The target was a bacterial urease-associated protein.

Target sequence: MQRYTPSRKDKMLELRPTCEHCNKGLPPESLEARICSYECTFCANCVNDILENVCPNCGGGFVPRPVRPAKNLKNDNFLGKNPASTKIKYRPVDLDAHALFAAAIKSIPAEKR

Starting nanobody (VHH), numbered sequentially along the chain: QVQLQESGGGLVQPGGSLRLSCAASGFLFDKYYMSWVRQAPGEGREWVSDIKPAGDKTFYADSVKGRFTIARDNVKNTLYLLMDSLKSDDTAVYYCARARGPGPRTDENYDHWGQGTQVTVSS

Predicted starting complex, target first:
């Protein structure tokens, strides 16, 4: 019986190169990248200090972005075969508007939004 | 309309002290990183110090660390730079700048600037 294996490229997390708000570099090894459920990417300081853990696009919370291995540890699943995105997405958030949007949301635990 | 207005500059002897103030209006001051950036005659702009929106963490260029203190009053919407042990190398126009965040300390990170206040340390 043949094993079915779906294409990994169709389901792969995009490792975006920068914070959407402040344009800080977020290379694939960075521990400061944060993503929402729609993969919007921000740095930890923007998420914590500015966005107050409310995504400006969906209202959901953020989690740390996983690090893709730099070495080929198994089955070619590494940065050498699947490099990070080079597409810069720079969309600074209007922080006055965001503060109003987030005001009622930020006190609700992300899993209950 | 966003406004940033610096004050408190002046002429001071080496070893002296100054306190700079920056009055902010037209935006939610406590939601922004704020910075001091200086420009000496004939030179580019040099980042001096950052402070987080809540004021709970501060950052300094190596050239001023231990001598300068950044602070903010989120009730009065005012940013401060307390400068001690001043040297002739500190002579510059000092700008209050609104930063988008902790990102690159380049002009692109700052979306609003004050007009600046002159600090002159006489030799």
């Amino acid at each position: 019986m043949q094993r079915y294996t779906p294409s990994r490229k169709d389901k792969m997390l995009e490792l975006r190169p920068t914070c959407e708000h402040c344009n800080k570099g977020l290379p694939p090894e960075s521990l400061e990248a944060r993503i929402c459920s729609y993969e919007c990417t921000f740095c930890a300081n923007c998420v914590n200090d500015i966005l107050e853990n409310v995504c400006p696009n969906c209202g959901g919370g953020f989690v740390p972005r996983p690090v893709r291995p730099a070495k080929n540890l198994k089955n070619d699943n590494f940065l050498g075969k699947n490099p990070a995105s080079t597409k810069i997405k720079y969309r600074p958030v209007d922080l006055d508007a965001h503060a109003l949007f987030a005001a009622a949301i930020k006190s609700i635990p992300a899993e209950k939004r | 309309q966003v406004q940033l207005q610096e004050s408190g500059g002046g002429l001071v002897q080496p070893g002296g002290s100054l306190r700079l103030s920056c009055a902010a209006s037209g935006f939610l001051f406590d939601k922004y990183y704020m910075s001091w950036v200086r420009q000496a005659p004939g030179e580019g702009r040099e980042w001096v110090s950052d402070i987080k929106p809540a004021g709970d963490k501060t950052f300094y260029a190596d050239s001023v660390k231990g001598r300068f203190t950044i602070a903010r009053d989120n009730v009065k919407n005012t940013l401060y730079l307390l400068m001690d042990s001043l040297k002739s190398d500190d002579t510059a126009v000092y700008y209050c700048a609104r930063a988008r965040g902790p990102g690159p300390r380049t002009d692109e990170n700052y979306d609003h600037w004050g007009q600046g206040t002159q600090v002159t340390v006489s030799s």

All structures and binding outcomes described here were predicted by computation, and none was measured in an assay.

## Variant 1: Lys52→Ser

Lys52, in the binder's CDR2, lay against target Asp49 and formed a salt bridge with it. With Lys52→Ser, the binder was predicted to bind the target far less readily, and the starting design remained the baseline. The variant could not be placed reliably on the target, probably because a short, neutral serine could not replace the charge pair.

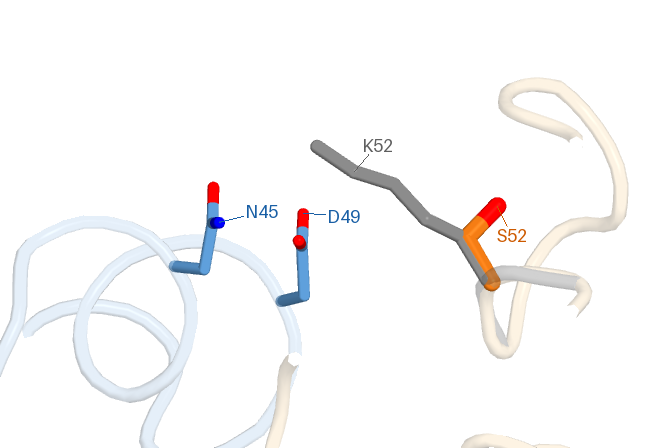
Lys52→Ser is overlaid on the baseline pose, with the old side chain in gray, the new one in orange, and target Asn45 and Asp49 in blue. Here and below, any dashes link polar atoms that lie close in one sampled model; the text counts only contacts that most of the models share.

## Variant 2: Pro104→Tyr

Pro104 in CDR3 only grazed target Cys22, Asn23 and Lys24. Of the baseline and the Pro104→Tyr variant, the better predicted binder was the baseline. No dependable model of the new contacts emerged, but tyrosine may have been too bulky to sit beside this target loop.

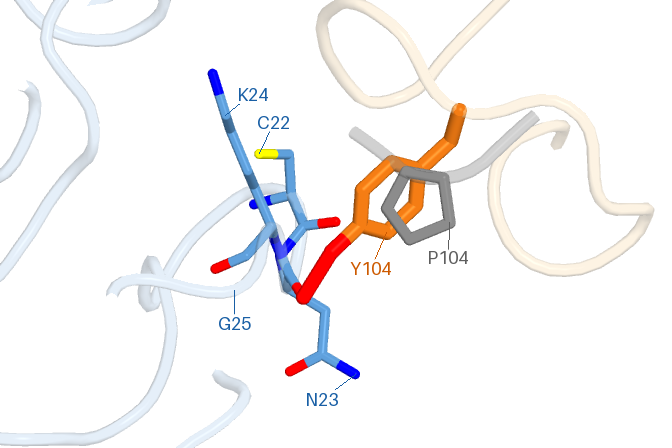
Pro104→Tyr is shown with target Cys22, Asn23, Lys24 and Gly25.

## Variant 3: Lys52→Met

Lys52→Met replaced the binder's salt-bridge partner for target Asp49 with an uncharged side chain of similar length. The predicted effect on affinity was strongly detrimental, and the edit was dropped. The binding geometry became uncertain, suggesting that length could not substitute for lysine's positive charge.

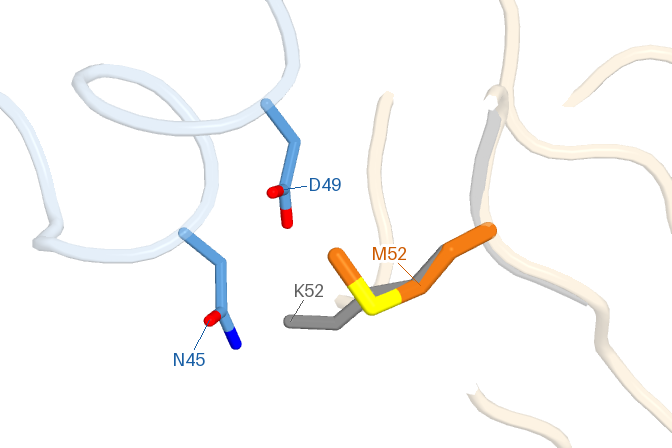
Lys52→Met is overlaid on the baseline pose beside target Asn45 and Asp49.

## Variant 4: Pro102→Gln

Pro102 in CDR3 rested against target Cys22, Asn45 and Cys46. In the Pro102→Gln variant, the modelled interaction was greatly weakened, so the baseline stood. The complex was too uncertain to assign contacts. A flexible, polar amide plausibly suited this cysteine-containing patch less well than a nonpolar ring.

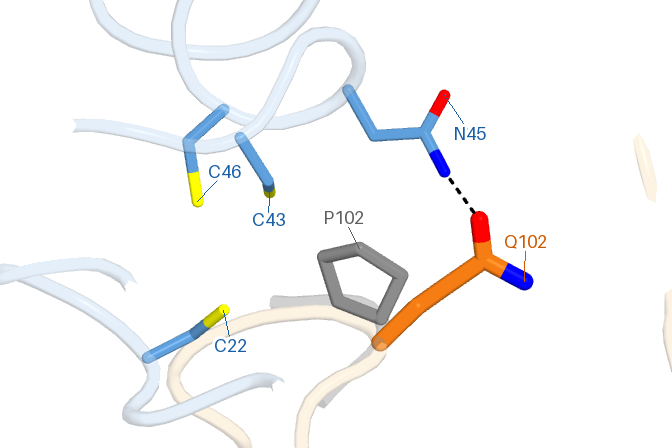
Pro102→Gln is shown with target Cys22, Cys43, Asn45 and Cys46.

## Variant 5: Tyr32→Ser

Tyr32 in CDR1 leaned on target Leu95. With Tyr32→Ser, the binder was predicted to bind less readily, and tyrosine was retained. No trustworthy pose was found. Serine was probably too small to cover the hydrophobic leucine as the aromatic ring had.

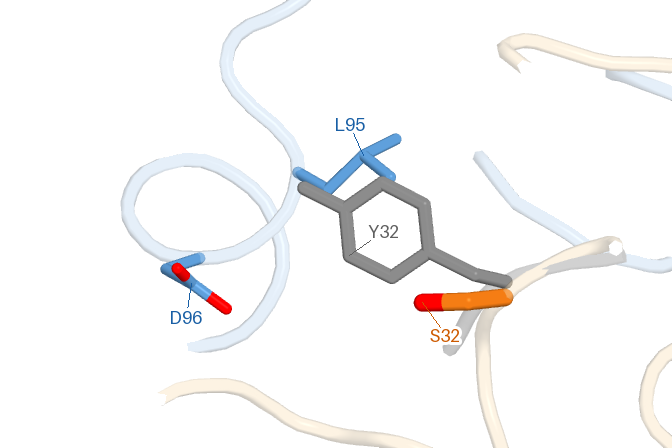
Tyr32→Ser is shown with target Leu95 and Asp96.

## Variant 6: Lys31→Arg

Lys31 in CDR1 formed a salt bridge with target Glu52, contacted target Ala99 and lay near the like charge of target Lys106. Between the baseline and Lys31→Arg, the prediction favored the baseline. The variant's placement was unresolved. Because the charge was conserved, the broader guanidinium group may have fitted poorly among these neighbors.

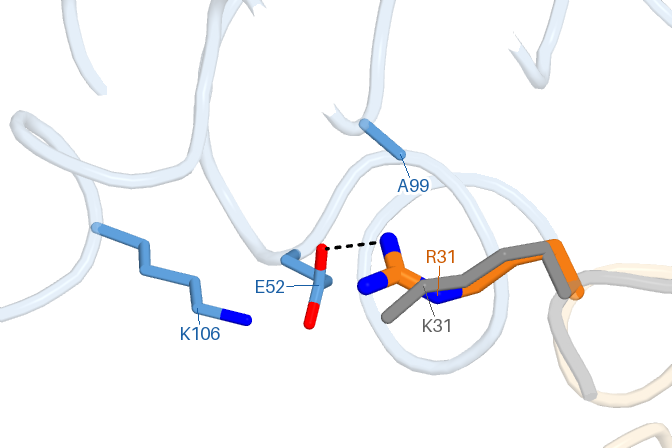
Lys31→Arg is shown with target Glu52, Ala99 and Lys106.

## Variant 7: Ala54→Ser

Ala54→Ser added a hydroxyl at a CDR2 position that had no persistent contact with the target. Essentially no effect on affinity was predicted, and the baseline was unchanged. Serine likewise found no lasting partner, which probably explained the neutral result.

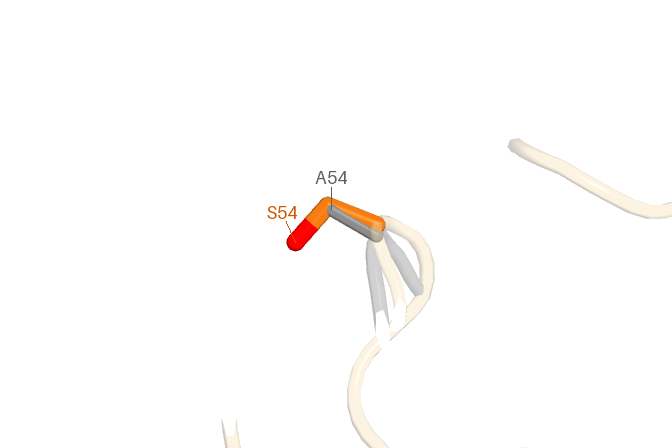
Ala54→Ser is shown with no target residue near enough to draw.

## Variant 8: Lys31→Leu

Lys31→Leu put a branched hydrocarbon where the binder's lysine had paired with target Glu52, beside target Ala99 and Lys106. The computed interaction was greatly weakened, and the edit was discarded. No reliable complex was obtained. Losing the salt bridge presumably outweighed any relief from repulsion by target Lys106.

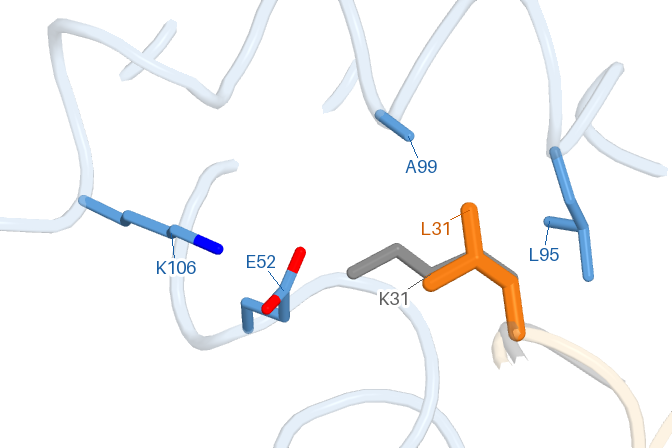
Lys31→Leu is overlaid on the baseline pose beside target Glu52, Leu95, Ala99 and Lys106.

## Variant 9: Glu108→Arg

Glu108 in CDR3 made only marginal contact with target Tyr90. After the charge reversal Glu108→Arg, the binder was expected to bind less readily, so glutamate stayed. The variant had no well-defined pose, and so slight an original contact did not explain the loss.

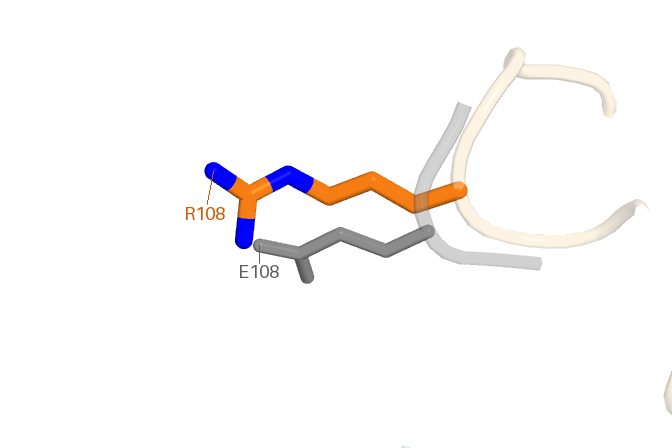
Glu108→Arg is shown with no target residue within drawing range.

## Variant 10: Leu28→Phe

Leu28 in CDR1 lay against target Asp96 and hydrogen-bonded to it through the binder backbone. Of the baseline and the Leu28→Phe variant, the better predicted binder was the variant, which became the new baseline. Phe28 kept both interactions and also reached target Ala99 and Leu100, while binder Tyr33 gained packing against target Asp49. The larger ring probably covered more of the nonpolar face of the target helix.

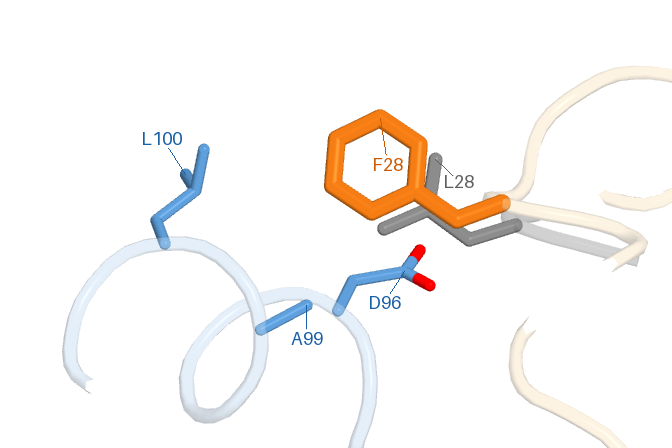
Leu28→Phe is shown with target Asp96, Ala99 and Leu100.

## Variant 11: Phe28→His

Phe28→His exchanged the binder ring that covered target Asp96, Ala99 and Leu100 for an imidazole. The predicted effect on affinity was strongly detrimental, and Phe28 was kept. The variant could not be positioned with confidence. Histidine is smaller and more polar than phenylalanine, so the patch appeared to favor hydrophobicity over aromatic character alone.

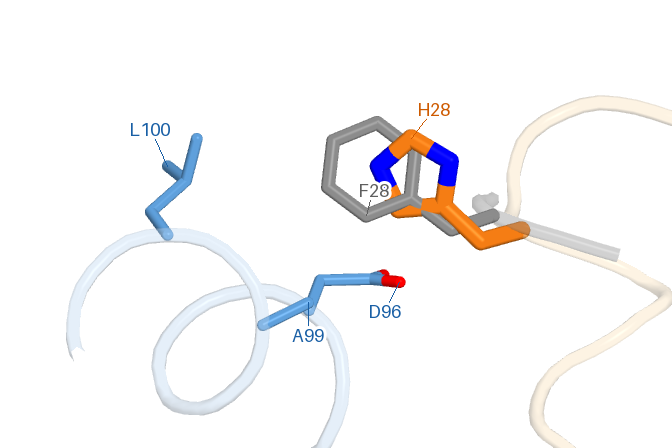
Phe28→His is shown with target Asp96, Ala99 and Leu100.

## Variant 12: Pro102→Phe

Pro102→Phe introduced an aromatic ring at the CDR3 position that met target Cys22, Asn45 and Cys46. The modelled interaction was strengthened, and the edit joined Phe28 in the baseline.

Phe102 itself packed only against target Asn45, but new hydrogen bonds appeared elsewhere. Binder Tyr32 bonded to the backbone of target Asp96, binder Tyr33 to the backbone of target Asn45, and binder Lys52 to that same asparagine. The benefit may therefore have been indirect, with a nonpolar ring, unlike the earlier glutamine, helping the other loops settle against the target.

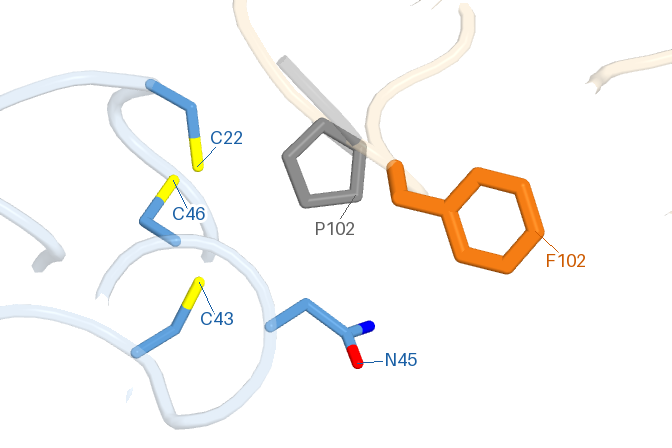
Pro102→Phe is shown with target Cys22, Cys43, Asn45 and Cys46.

## Variant 13: Glu108→Ala

In this baseline, binder Glu108 lightly brushed target Asn23 and Tyr90. With Glu108→Ala, the binder was predicted to bind far less readily, and the edit was not kept. Alanine made no stable target contact. Binder Tyr33 also lost its hydrogen bond to the backbone of target Asn45, and binder Pro104 lost its packing against target Cys22. Together with the arginine result, this suggested that glutamate helped to hold CDR3 in shape, although its own target contacts did not show how.

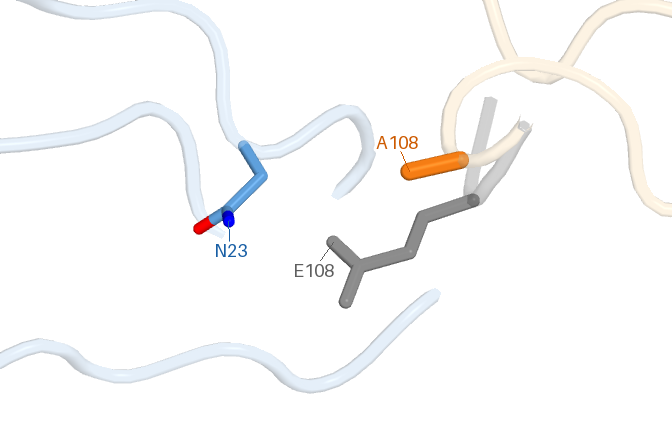
Glu108→Ala is shown with target Asn23.

## Variant 14: Pro104→Val

Binder Pro104 by now sat against target Cys22 and Lys24. Between the baseline and Pro104→Val, the prediction favored the variant, which was carried forward with Phe28 and Phe102. Val104 retained only the contact with target Cys22, so the contacts did not account for the gain. A compact nonpolar residue may have eased proline's backbone constraint without tyrosine's bulk, though tyrosine had been tested on an earlier baseline.

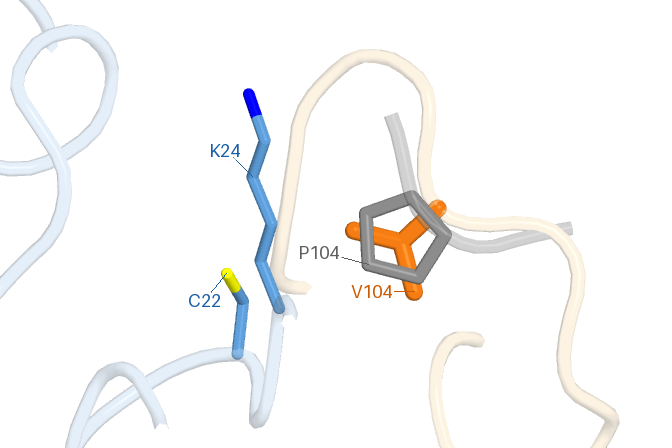
Pro104→Val is shown with target Cys22 and Lys24.

## Variant 15: Lys52→Asn

Lys52→Asn changed a binder residue that now hydrogen-bonded to target Asn45 as well as packing and pairing with target Asp49. The expected effect on affinity was strongly detrimental, and the baseline stood. Asn52 made only glancing contact with target Asp49, with neither the salt bridge nor the hydrogen bond. The amide apparently lacked both the charge and the reach required.

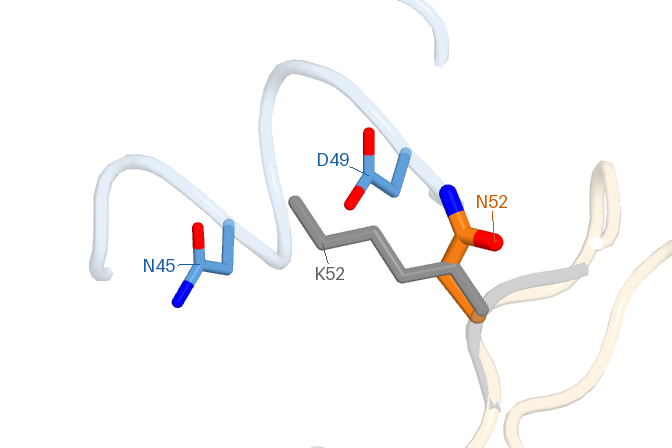
Lys52→Asn is shown with target Asn45 and Asp49.

## Variant 16: Tyr32→Thr

Binder Tyr32 lay across target Leu95 and Asp96 and hydrogen-bonded to both the backbone and the side chain of the aspartate. In the Tyr32→Thr variant, the predicted interaction was greatly weakened, so tyrosine stayed. Thr32 merely skimmed target Ile50 and Leu95, and binder Lys31 lost its packing against target Ala99. Like serine, threonine offered a hydroxyl but probably could not replace the ring's surface or length.

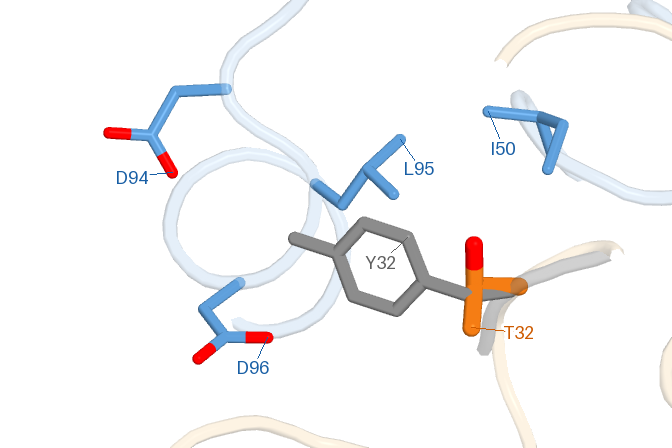
Tyr32→Thr is shown with target Ile50, Asp94, Leu95 and Asp96.

## Variant 17: Lys52→Ser

Lys52→Ser was applied to the current baseline, in which the binder's lysine engaged both target Asn45 and Asp49. The binder was predicted to bind far less readily, and the edit was discarded. No credible pose was obtained, suggesting that the gains in CDR1 and CDR3 had not made the salt bridge dispensable.

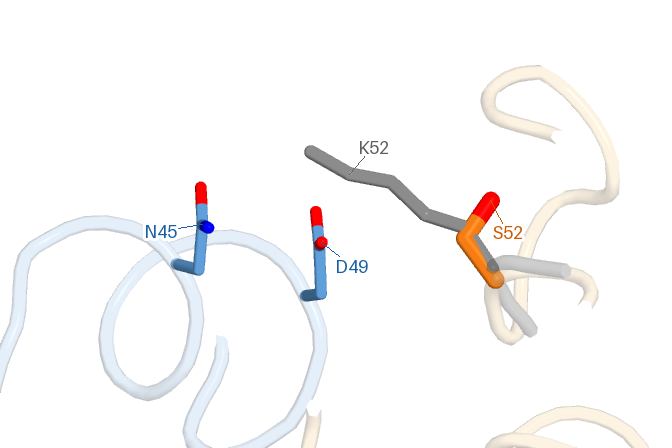
Lys52→Ser is shown with target Asn45 and Asp49.

## The final design and the target's preferences

The best design carried Leu28→Phe + Pro102→Phe + Pro104→Val. It was predicted to bind far better than the starting nanobody, and its interface was modelled with confidence.

Final sequence: QVQLQESGGGLVQPGGSLRLSCAASGFFFDKYYMSWVRQAPGEGREWVSDIKPAGDKTFYADSVKGRFTIARDNVKNTLYLLMDSLKSDDTAVYYCARARGFGVRTDENYDHWGQGTQVTVSS

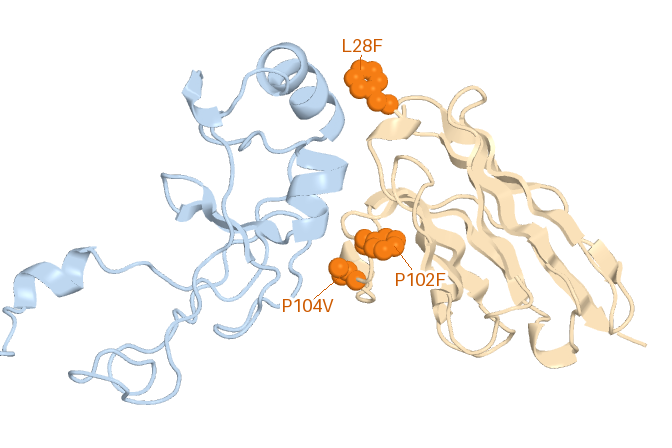
The final complex is shown with the target in pale blue, the binder in pale orange, and the side chains that differ from the start as orange spheres.

The predictions favored binder lysines at positions 52 and 31, opposite target Asp49 and Glu52, respectively. Every neutral replacement tried at either position was very costly, and even arginine fell short at 31.

On the target helix bearing Leu95 to Leu100, the models favored a large hydrophobic side chain at binder position 28 and tyrosine at 32, which supplied both packing and hydrogen bonds. In CDR3, they preferred phenylalanine at 102 beside target Asn45, compact valine at 104 beside target Cys22, and glutamate at 108 despite its sparse contacts. Binder Tyr33 and Pro53 also met the target around Asp49, and binder Arg100 met target His21, Cys22, Tyr90 and Pro92, but these positions were never varied.

Besides replacing the lysines, the predictions argued against histidine at binder position 28, small hydroxyl side chains at 32, glutamine at 102, tyrosine at 104, and removing or reversing the charge at 108.